Editing a nanobody against an HPt domain-containing protein from Pseudoalteromonas

Target sequence: MNTQPDELKTLNRSTIIDLVGDEPDKIKKFHSEFLAQAASVLKTIVKSFNINDFGELKSQAHFLKTSARAVGAERSAYFLETIEHYSLAKNKAAIKQVIIKLNSEFIAIKKELTNGE

Starting nanobody: QVQLVESGGGLVQAGGSLRLSCAASGSTSGLLAMGWYRQAPGKQRELVAAIPTNGLILYGDFVKGRFTISRGNAKNTVYLQMNSLSVEDTAVYYCAAQVETPSGRIKMYWGQGTQVTVSS

The predicted pose of the binder on its target:
Amino acid sequence: MNTQPDELKTLNRSTIIDLVGDEPDKIKKFHSEFLAQAASVLKTIVKSFNINDFGELKSQAHFLKTSARAVGAERSAYFLETIEHYSLAKNKAAIKQVIIKLNSEFIAIKKELTNGE
Amino acid sequence: QVQLVESGGGLVQAGGSLRLSCAASGSTSGLLAMGWYRQAPGKQRELVAAIPTNGLILYGDFVKGRFTISRGNAKNTVYLQMNSLSVEDTAVYYCAAQVETPSGRIKMYWGQGTQVTVSS
């Protein structure tokens, strides 16, 4: 995909509505559960990064990417896919930069959940 | 293109159990989630359970612990174990798959449905 991250949504509501219906409480719960999973996986990603376990790094990024796409977290999925690509290339400096952006994106999701409804 | 085949519906007495099965076939390389939905006469279709490929599970509020969605050993198969059934659970139950296409679009594919009828 040659999509630029600025054009991607932090949360695409139509994706989650297709999955769970236009039910605000259920949507917020599903997104909140994604954030809890994301926090846990991010810790594993950072640990794998610190010990140069690029295989585990790629595997964890791929796992969370699938969740991100299912709930409409498009920009998160983009950064996770980027981490997969740089892990294959063993480009540690690039991975570090994308991990920082990914963490900022999880903060942006949390803000949308508390502000939007 | 994804095809979904449900099975396991039928007539059951209140308090009883049923197990629904669904298999997805076709262009499933982009599969993100599978789920069960139901529609009773005169009502809108509603979520029963959704299971993304990573196991993050969500249930409809009416389930109240009575139903369990699970993945089969076979790829792209899901089950719905339905316990403590009541007449309120009578509906057509649909299997669905959420799939990312090669173009990056996310689409929902639906089965034809299987009737569940709970008699008192």

The site lay on the target's helices, where hydrophobic Leu19, Val20, Phe30, Phe63 and Ala70 were accompanied by polar and charged residues such as Thr15, Asp18, Glu33 and Arg69. The starting binder met this surface with all three of its binding loops, CDR1, CDR2 and CDR3, and with its framework residues Tyr37 and Leu47. Numbering ran sequentially along each chain, without an antibody scheme.

Every structure here, like every gain, loss or tie, was a computed estimate rather than a measurement. A script chose the edits, and each step was built on the best design so far and compared with it.

Step 1. Introduced into CDR2, leucine 56 to valine was a large improvement for predicted binding. Both side chains rested against the target's Glu33, but with valine the backbone of the binder's nearby Asn54 gained a hydrogen bond to target Ser67. The shorter, beta-branched residue may have let the loop settle more closely. Val56 was carried forward.

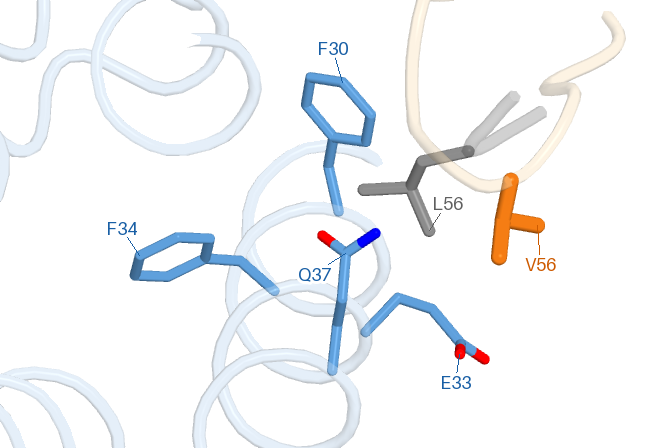
Leucine 56 to valine, with the old side chain gray, the new one orange, and target Phe30, Glu33, Phe34 and Gln37 blue. Here and below, any dashes link polar atoms that lie close in one sampled model; some don't hold up in repeat predictions, and the text doesn't count them.

Step 2. The edit was leucine 58 to phenylalanine, in CDR2, and the modelled hold on the target was looser. Leucine had touched target Lys29 and Phe30, whereas the ring kept only Phe30, and binder Met108 lost target Leu19. In this background, the bigger side chain seemed to shift the fit without finding new partners. Leu58 stayed.

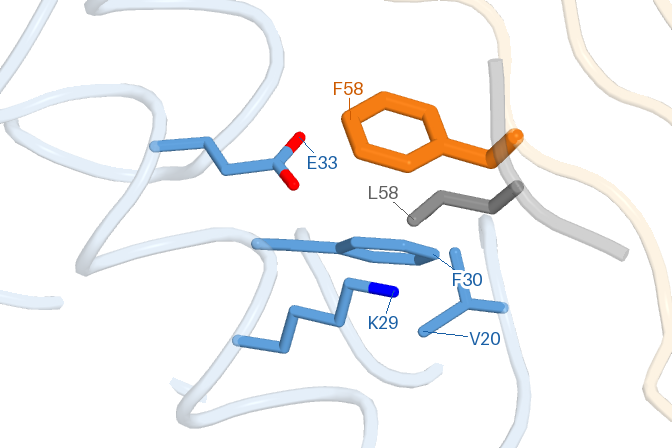
Leucine 58 to phenylalanine, beside target Val20, Lys29, Phe30 and Glu33.

Step 3. Under glycine 55 to tyrosine, in CDR2, predicted affinity went down sharply. Glycine had only grazed target Gln37, while tyrosine reached Phe30, Phe34, Gln37 and Ser67, and the binder's Asn54 backbone gained a hydrogen bond to Gln37. However, binder Thr53, Leu58 and Met108 lost target Thr66, Lys29 and Leu19, respectively. The ring probably made room for itself at the wider interface's expense, and glycine was retained.

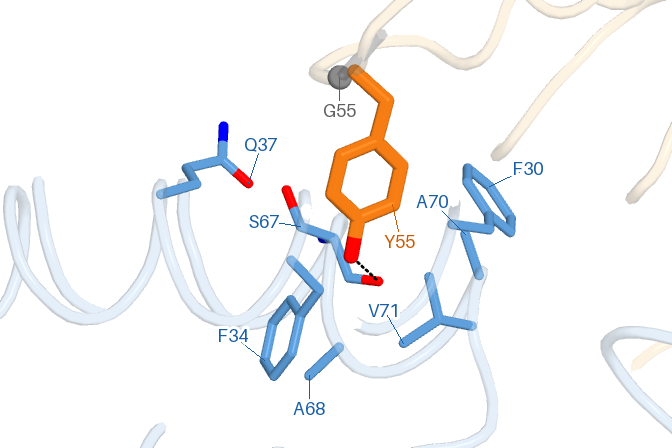
Glycine 55 to tyrosine, among target residues including Phe30, Phe34, Gln37 and Ser67.

Step 4. With alanine 50 to phenylalanine in place, the target was predicted to be engaged far worse than by the best design so far. This CDR2 alanine had lightly brushed target Leu19, and the variant could not be placed reliably on the target. A space that suited a methyl group may have been too small for a ring. The edit was dropped.

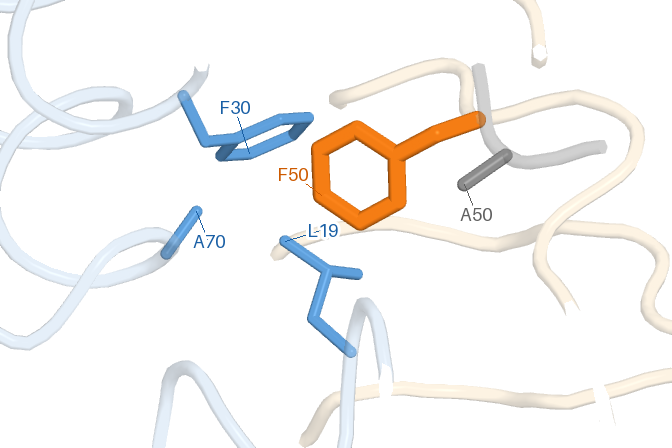
Alanine 50 to phenylalanine, near target Leu19, Phe30 and Ala70.

Step 5. In CDR1, leucine 31 to isoleucine was a neutral change for computed binding. Neither residue made a consistent contact with the target, which plausibly explained why exchanging these isomers mattered little. Binder Leu58 lost target Lys29 at no evident cost. The design kept Leu31.

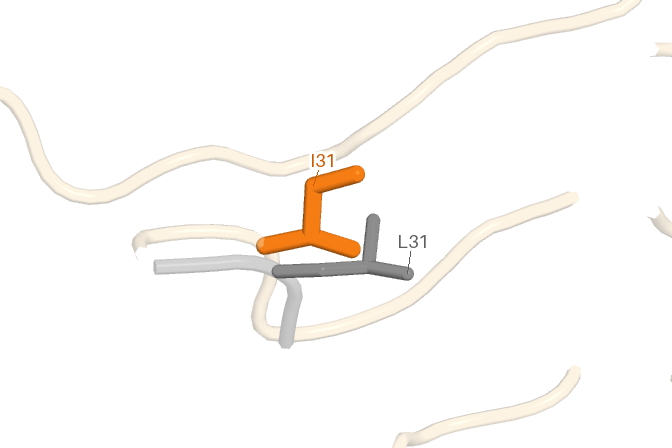
Leucine 31 to isoleucine, with no target residue close enough to be drawn.

Step 6. Changing tyrosine 59 to phenylalanine, in CDR2, loosened the binder's predicted hold. Without its hydroxyl, the ring traded a glancing contact with target Lys26 for equally faint ones with Lys29 and Phe30. Binder Leu47 gained target Phe30, but the binder's Pro52 lost it, its Thr53 lost target Thr66, and its Asn54 lost the hydrogen bond to target Ser67. The cost therefore appeared to lie in how the rest of CDR2 sat. Tyr59 remained.

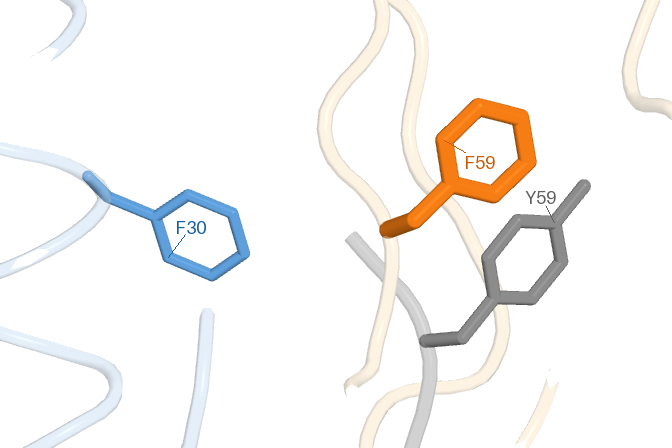
Tyrosine 59 to phenylalanine, shown with target Phe30.

Step 7. On changing glutamine 98 to leucine, in CDR3, expected affinity fell steeply. Glutamine had lain against target Leu19 and Ala70 and hydrogen-bonded to the Ala70 backbone, while the variant had no dependable bound arrangement. Leucine is similar in size but lacks the amide, which suggested that a polar group able to reach the target's backbone mattered here. Gln98 was kept.

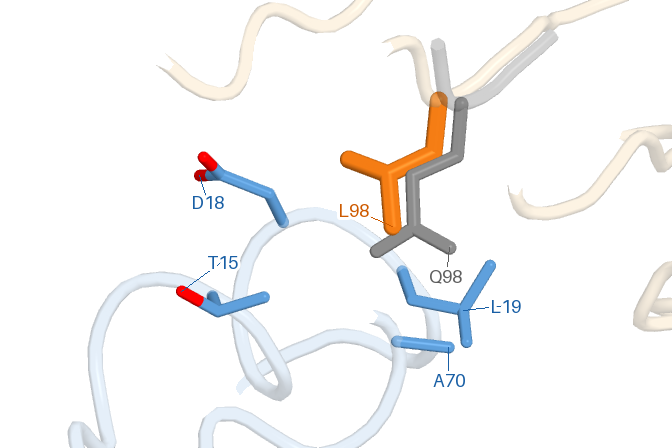
Glutamine 98 to leucine, beside target Thr15, Asp18, Leu19 and Ala70.

Step 8. With valine 56 to asparagine and leucine 58 to tyrosine in CDR2, plus isoleucine 106 to tryptophan in CDR3, modelled engagement was far worse than for the best design so far. Val56 had met target Glu33, Leu58 target Lys29 and Phe30, and Ile106 target Thr15 and Arg69. Afterwards the binder's placement was uncertain. Added polarity or bulk could have been responsible, but no single edit could be blamed, and all three were discarded.

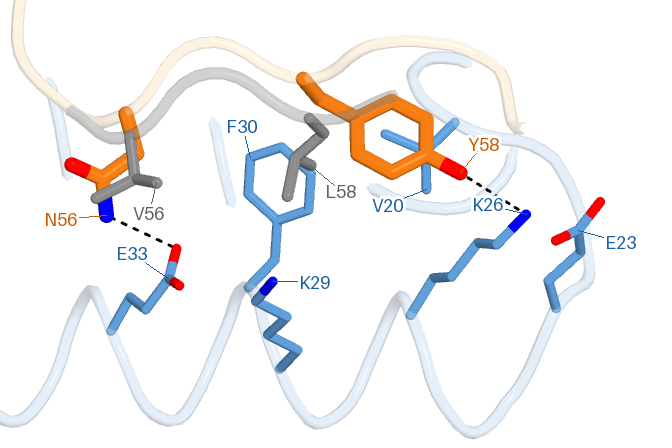
Leucine 58 to tyrosine and valine 56 to asparagine, with target residues including Lys26, Lys29, Phe30 and Glu33.

Step 9. Introduced into CDR1, leucine 32 to aspartate was a major setback for predicted binding. Leucine had nestled against target Thr66, Arg69 and Ala70, and the variant gave no convincing complex. Although aspartate can pair with arginine, this position more likely needed to cover the nonpolar parts of those residues, where burying a charge would be costly. Leu32 stayed.

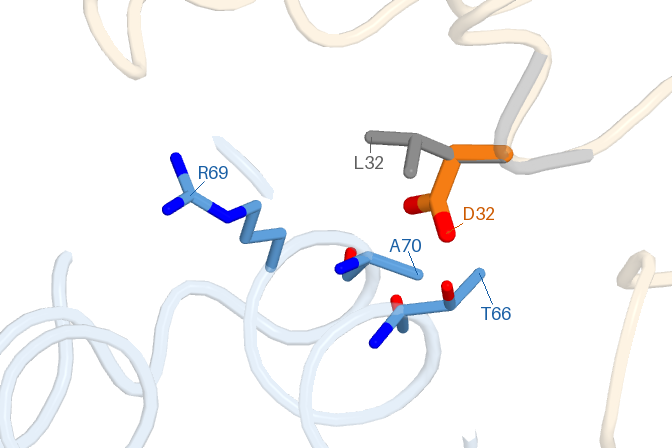
Leucine 32 to aspartate, laid onto the earlier design's pose beside target Thr66, Arg69 and Ala70.

Step 10. The edit was asparagine 54 to aspartate, in CDR2, and the computed hold was much looser. Asparagine had touched target Phe63 and Thr66 and hydrogen-bonded to the Phe63 backbone, while its own backbone bonded to Ser67. No trustworthy pose emerged with aspartate. Since the shapes are nearly identical, losing a hydrogen-bond donor or adding a charge was the likely cause. Asn54 was retained.

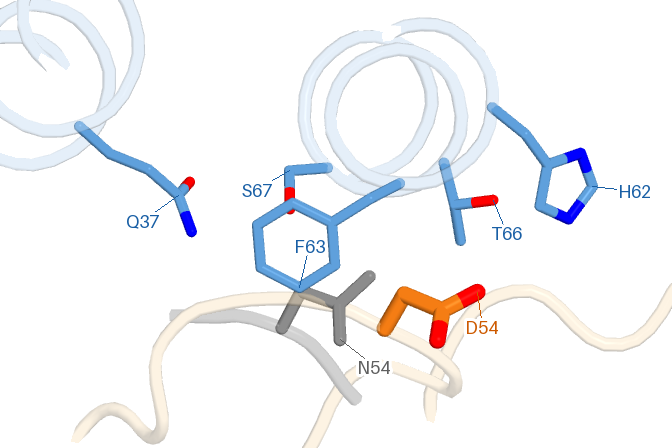
Asparagine 54 to aspartate, near target Gln37, His62, Phe63, Thr66 and Ser67.

Step 11. Under methionine 108 to tyrosine, in CDR3, predicted affinity dropped a long way. Methionine had lain along target Asp18 and Leu19, but the variant's position was too uncertain to assign contacts. A flexible chain could presumably follow that surface in a way that a broad, rigid ring could not. The edit was set aside.

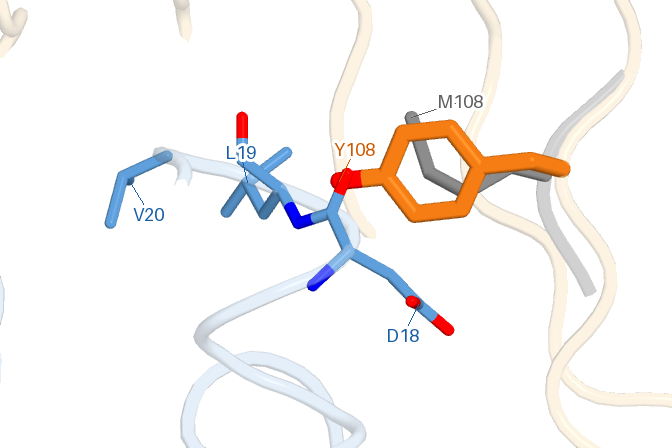
Methionine 108 to tyrosine, superimposed on the earlier design's pose with target Asp18, Leu19 and Val20.

Step 12. With alanine 33 to glutamate in CDR1, the target was expected to be engaged far less well than by the best design so far. Alanine had only just reached target Leu19, and the variant found no well-defined seat. Putting a longer, charged side chain next to that hydrophobic residue was probably unfavorable. Alanine stayed.

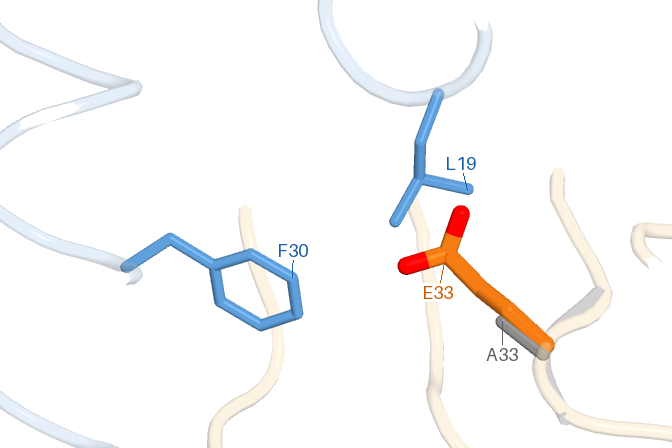
Alanine 33 to glutamate, laid onto the earlier design's pose near target Leu19 and Phe30.

Step 13. In CDR3, glutamate 100 to phenylalanine was an improvement for modelled binding. Glutamate had both leaned on target Arg69 and formed a salt bridge with it; phenylalanine kept the contact without the charge pair. An exposed salt bridge often yields little because water competes for both partners, so a ring against the arginine may have been worth more. Phe100 was carried forward.

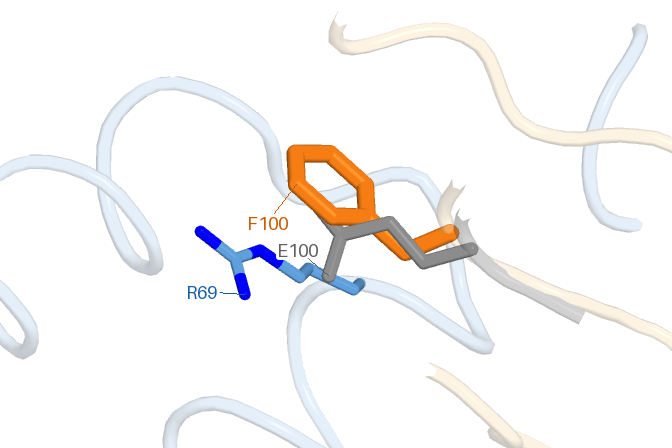
Glutamate 100 to phenylalanine, beside target Arg69.

Step 14. The edits were threonine 53 to valine, asparagine 54 to threonine and tyrosine 59 to leucine, all in CDR2, and the predicted hold was looser. Val53 still met target Thr66, and Leu59 still skimmed target Lys26. Thr54 stayed against target Phe63 and Thr66 and hydrogen-bonded to Ser67, but lacked the bond to the Phe63 backbone. Binder Ala33 and Ala50 also lost target Leu19. Either kind of loss might have mattered, and the edits' effects could not be separated. None was kept.

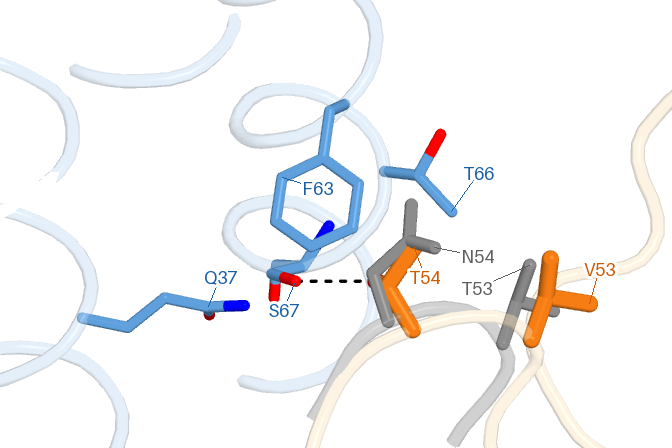
Asparagine 54 to threonine and threonine 53 to valine, with target Gln37, Phe63, Thr66 and Ser67.

Step 15. Under leucine 58 to phenylalanine, now made alongside Phe100, computed affinity went up. The ring kept leucine's partners, target Lys29 and Phe30, and added Val20 and Lys26. Elsewhere, binder Gln98 switched its hydrogen bond from the backbone of target Ala70 to that of Thr15, and binder Leu47 gained target Lys26. Against this, binder Tyr37 and Ile106 lost their packing with target Leu19 and Arg69, respectively, and binder Asp61 approached the like-charged target Glu23. Only position 100 differed from step 2, so it may have altered the seating enough to give the ring a broader surface. Phe58 was adopted.

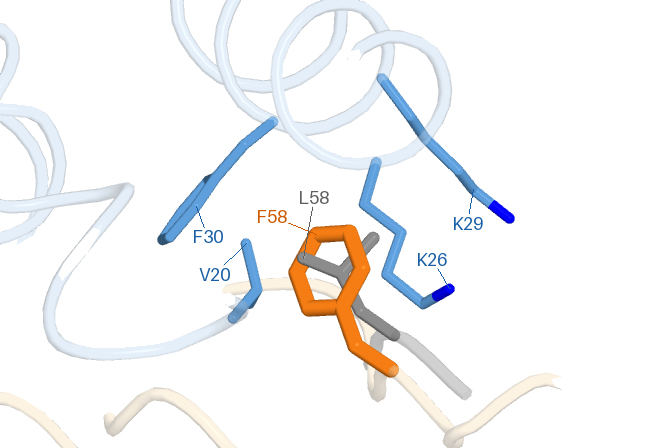
Leucine 58 to phenylalanine, among target Val20, Lys26, Lys29 and Phe30.

Step 16. With asparagine 54 to tyrosine in place, predicted engagement was worse than for the best design so far. Tyrosine still touched target Phe63 and Thr66 but gave up the hydrogen bond to the Phe63 backbone. Binder Tyr37 regained its packing with target Leu19, apparently without making up the difference. This again pointed to the value of the asparagine's amide, and Asn54 stayed.

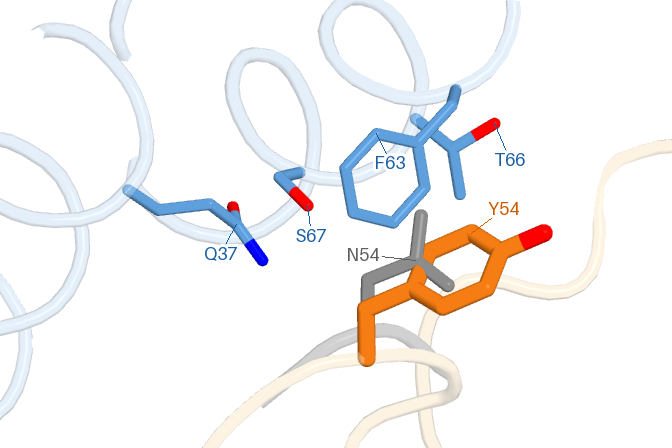
Asparagine 54 to tyrosine, near target Gln37, Phe63, Thr66 and Ser67.

Step 17. Introduced into CDR3, isoleucine 106 to valine was neutral for predicted binding. Valine reached target Thr15 just as isoleucine had, so the extra carbon seemed dispensable. Binder Tyr37 and Met108 picked up contacts with target Leu19 and Asp18, respectively, without a clear benefit. The best design so far was unchanged.

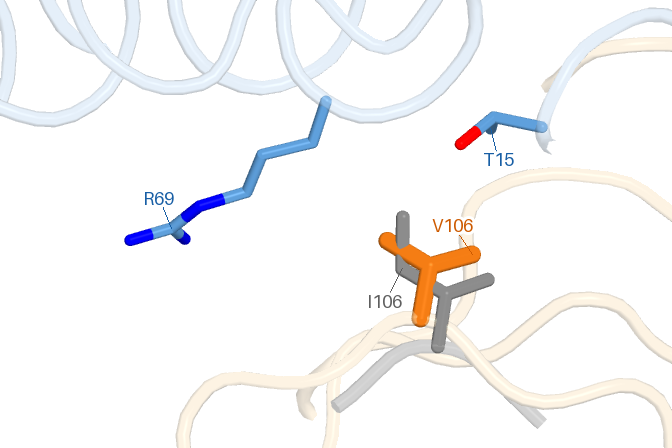
Isoleucine 106 to valine, beside target Thr15 and Arg69.

Step 18. The edits were alanine 33 to valine in CDR1, proline 52 to phenylalanine in CDR2 and isoleucine 106 to valine in CDR3, and the modelled hold was tighter. Val33 and Val106 preserved the contacts with target Leu19 and Thr15. Where proline had met only target Phe30, Phe52 also reached Ser67 and Ala70. Binder Asn54 gained a hydrogen bond to target Ser67, and binder Phe58 gained target Glu33. Binder Leu47 moved from target Val20 and Lys26 to Phe30, and binder Ala50 lost target Leu19. The new ring was a plausible contributor, especially as Val106 alone had been neutral, but its effect was never separated from that of Val33. All three edits were kept.

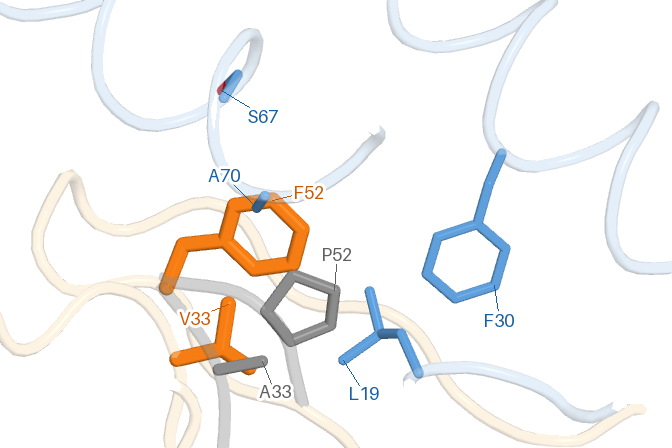
Proline 52 to phenylalanine and alanine 33 to valine, with target Leu19, Phe30, Ser67 and Ala70.

The design from step 18 was the best overall, with a confidently modelled interface and far better predicted binding than the start. It differed from the starting nanobody by Val33, Phe52, Val56, Phe58, Phe100 and Val106.

Final nanobody: QVQLVESGGGLVQAGGSLRLSCAASGSTSGLLVMGWYRQAPGKQRELVAAIFTNGVIFYGDFVKGRFTISRGNAKNTVYLQMNSLSVEDTAVYYCAAQVFTPSGRVKMYWGQGTQVTVSS

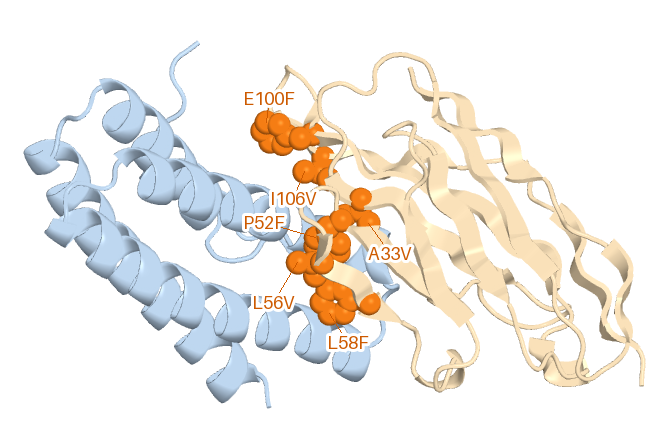
The whole final complex, with the target pale blue, the binder pale orange and the side chains that differ from the start as orange spheres.

What the predictions favored against this target was hydrophobic coverage supported by well-placed polar groups. On the binder, Phe52, Phe58 and Leu47 gathered around target Phe30, while Leu32 and Phe100 covered target Arg69. The ring at 58 helped only once Phe100 was present. Around target Leu19, the preference was for small or flexible binder residues: alanine or valine at 33, alanine at 50 and methionine at 108. Valine was much preferred to leucine at 56, and either valine or isoleucine served at 106.

Among polar residues, the predictions favored the amides of binder Asn54 and Gln98, which in the final model bonded to the backbone of target Phe63 and Ala70. Binder Tyr37 added a hydrogen bond to the backbone of target Leu19, and target Lys29 was held by the binder's Tyr59 backbone and a salt bridge from its Asp61.

The changes to avoid in the binder, by these predictions, were acidic residues at 32, 33 or 54, the aromatic rings tried at 50, 54, 55 and 108, leucine in place of the amide at 98, and removal of the hydroxyl at 59. Extra bulk appeared to pay only where it fitted the target's surface while leaving the surrounding interface well seated.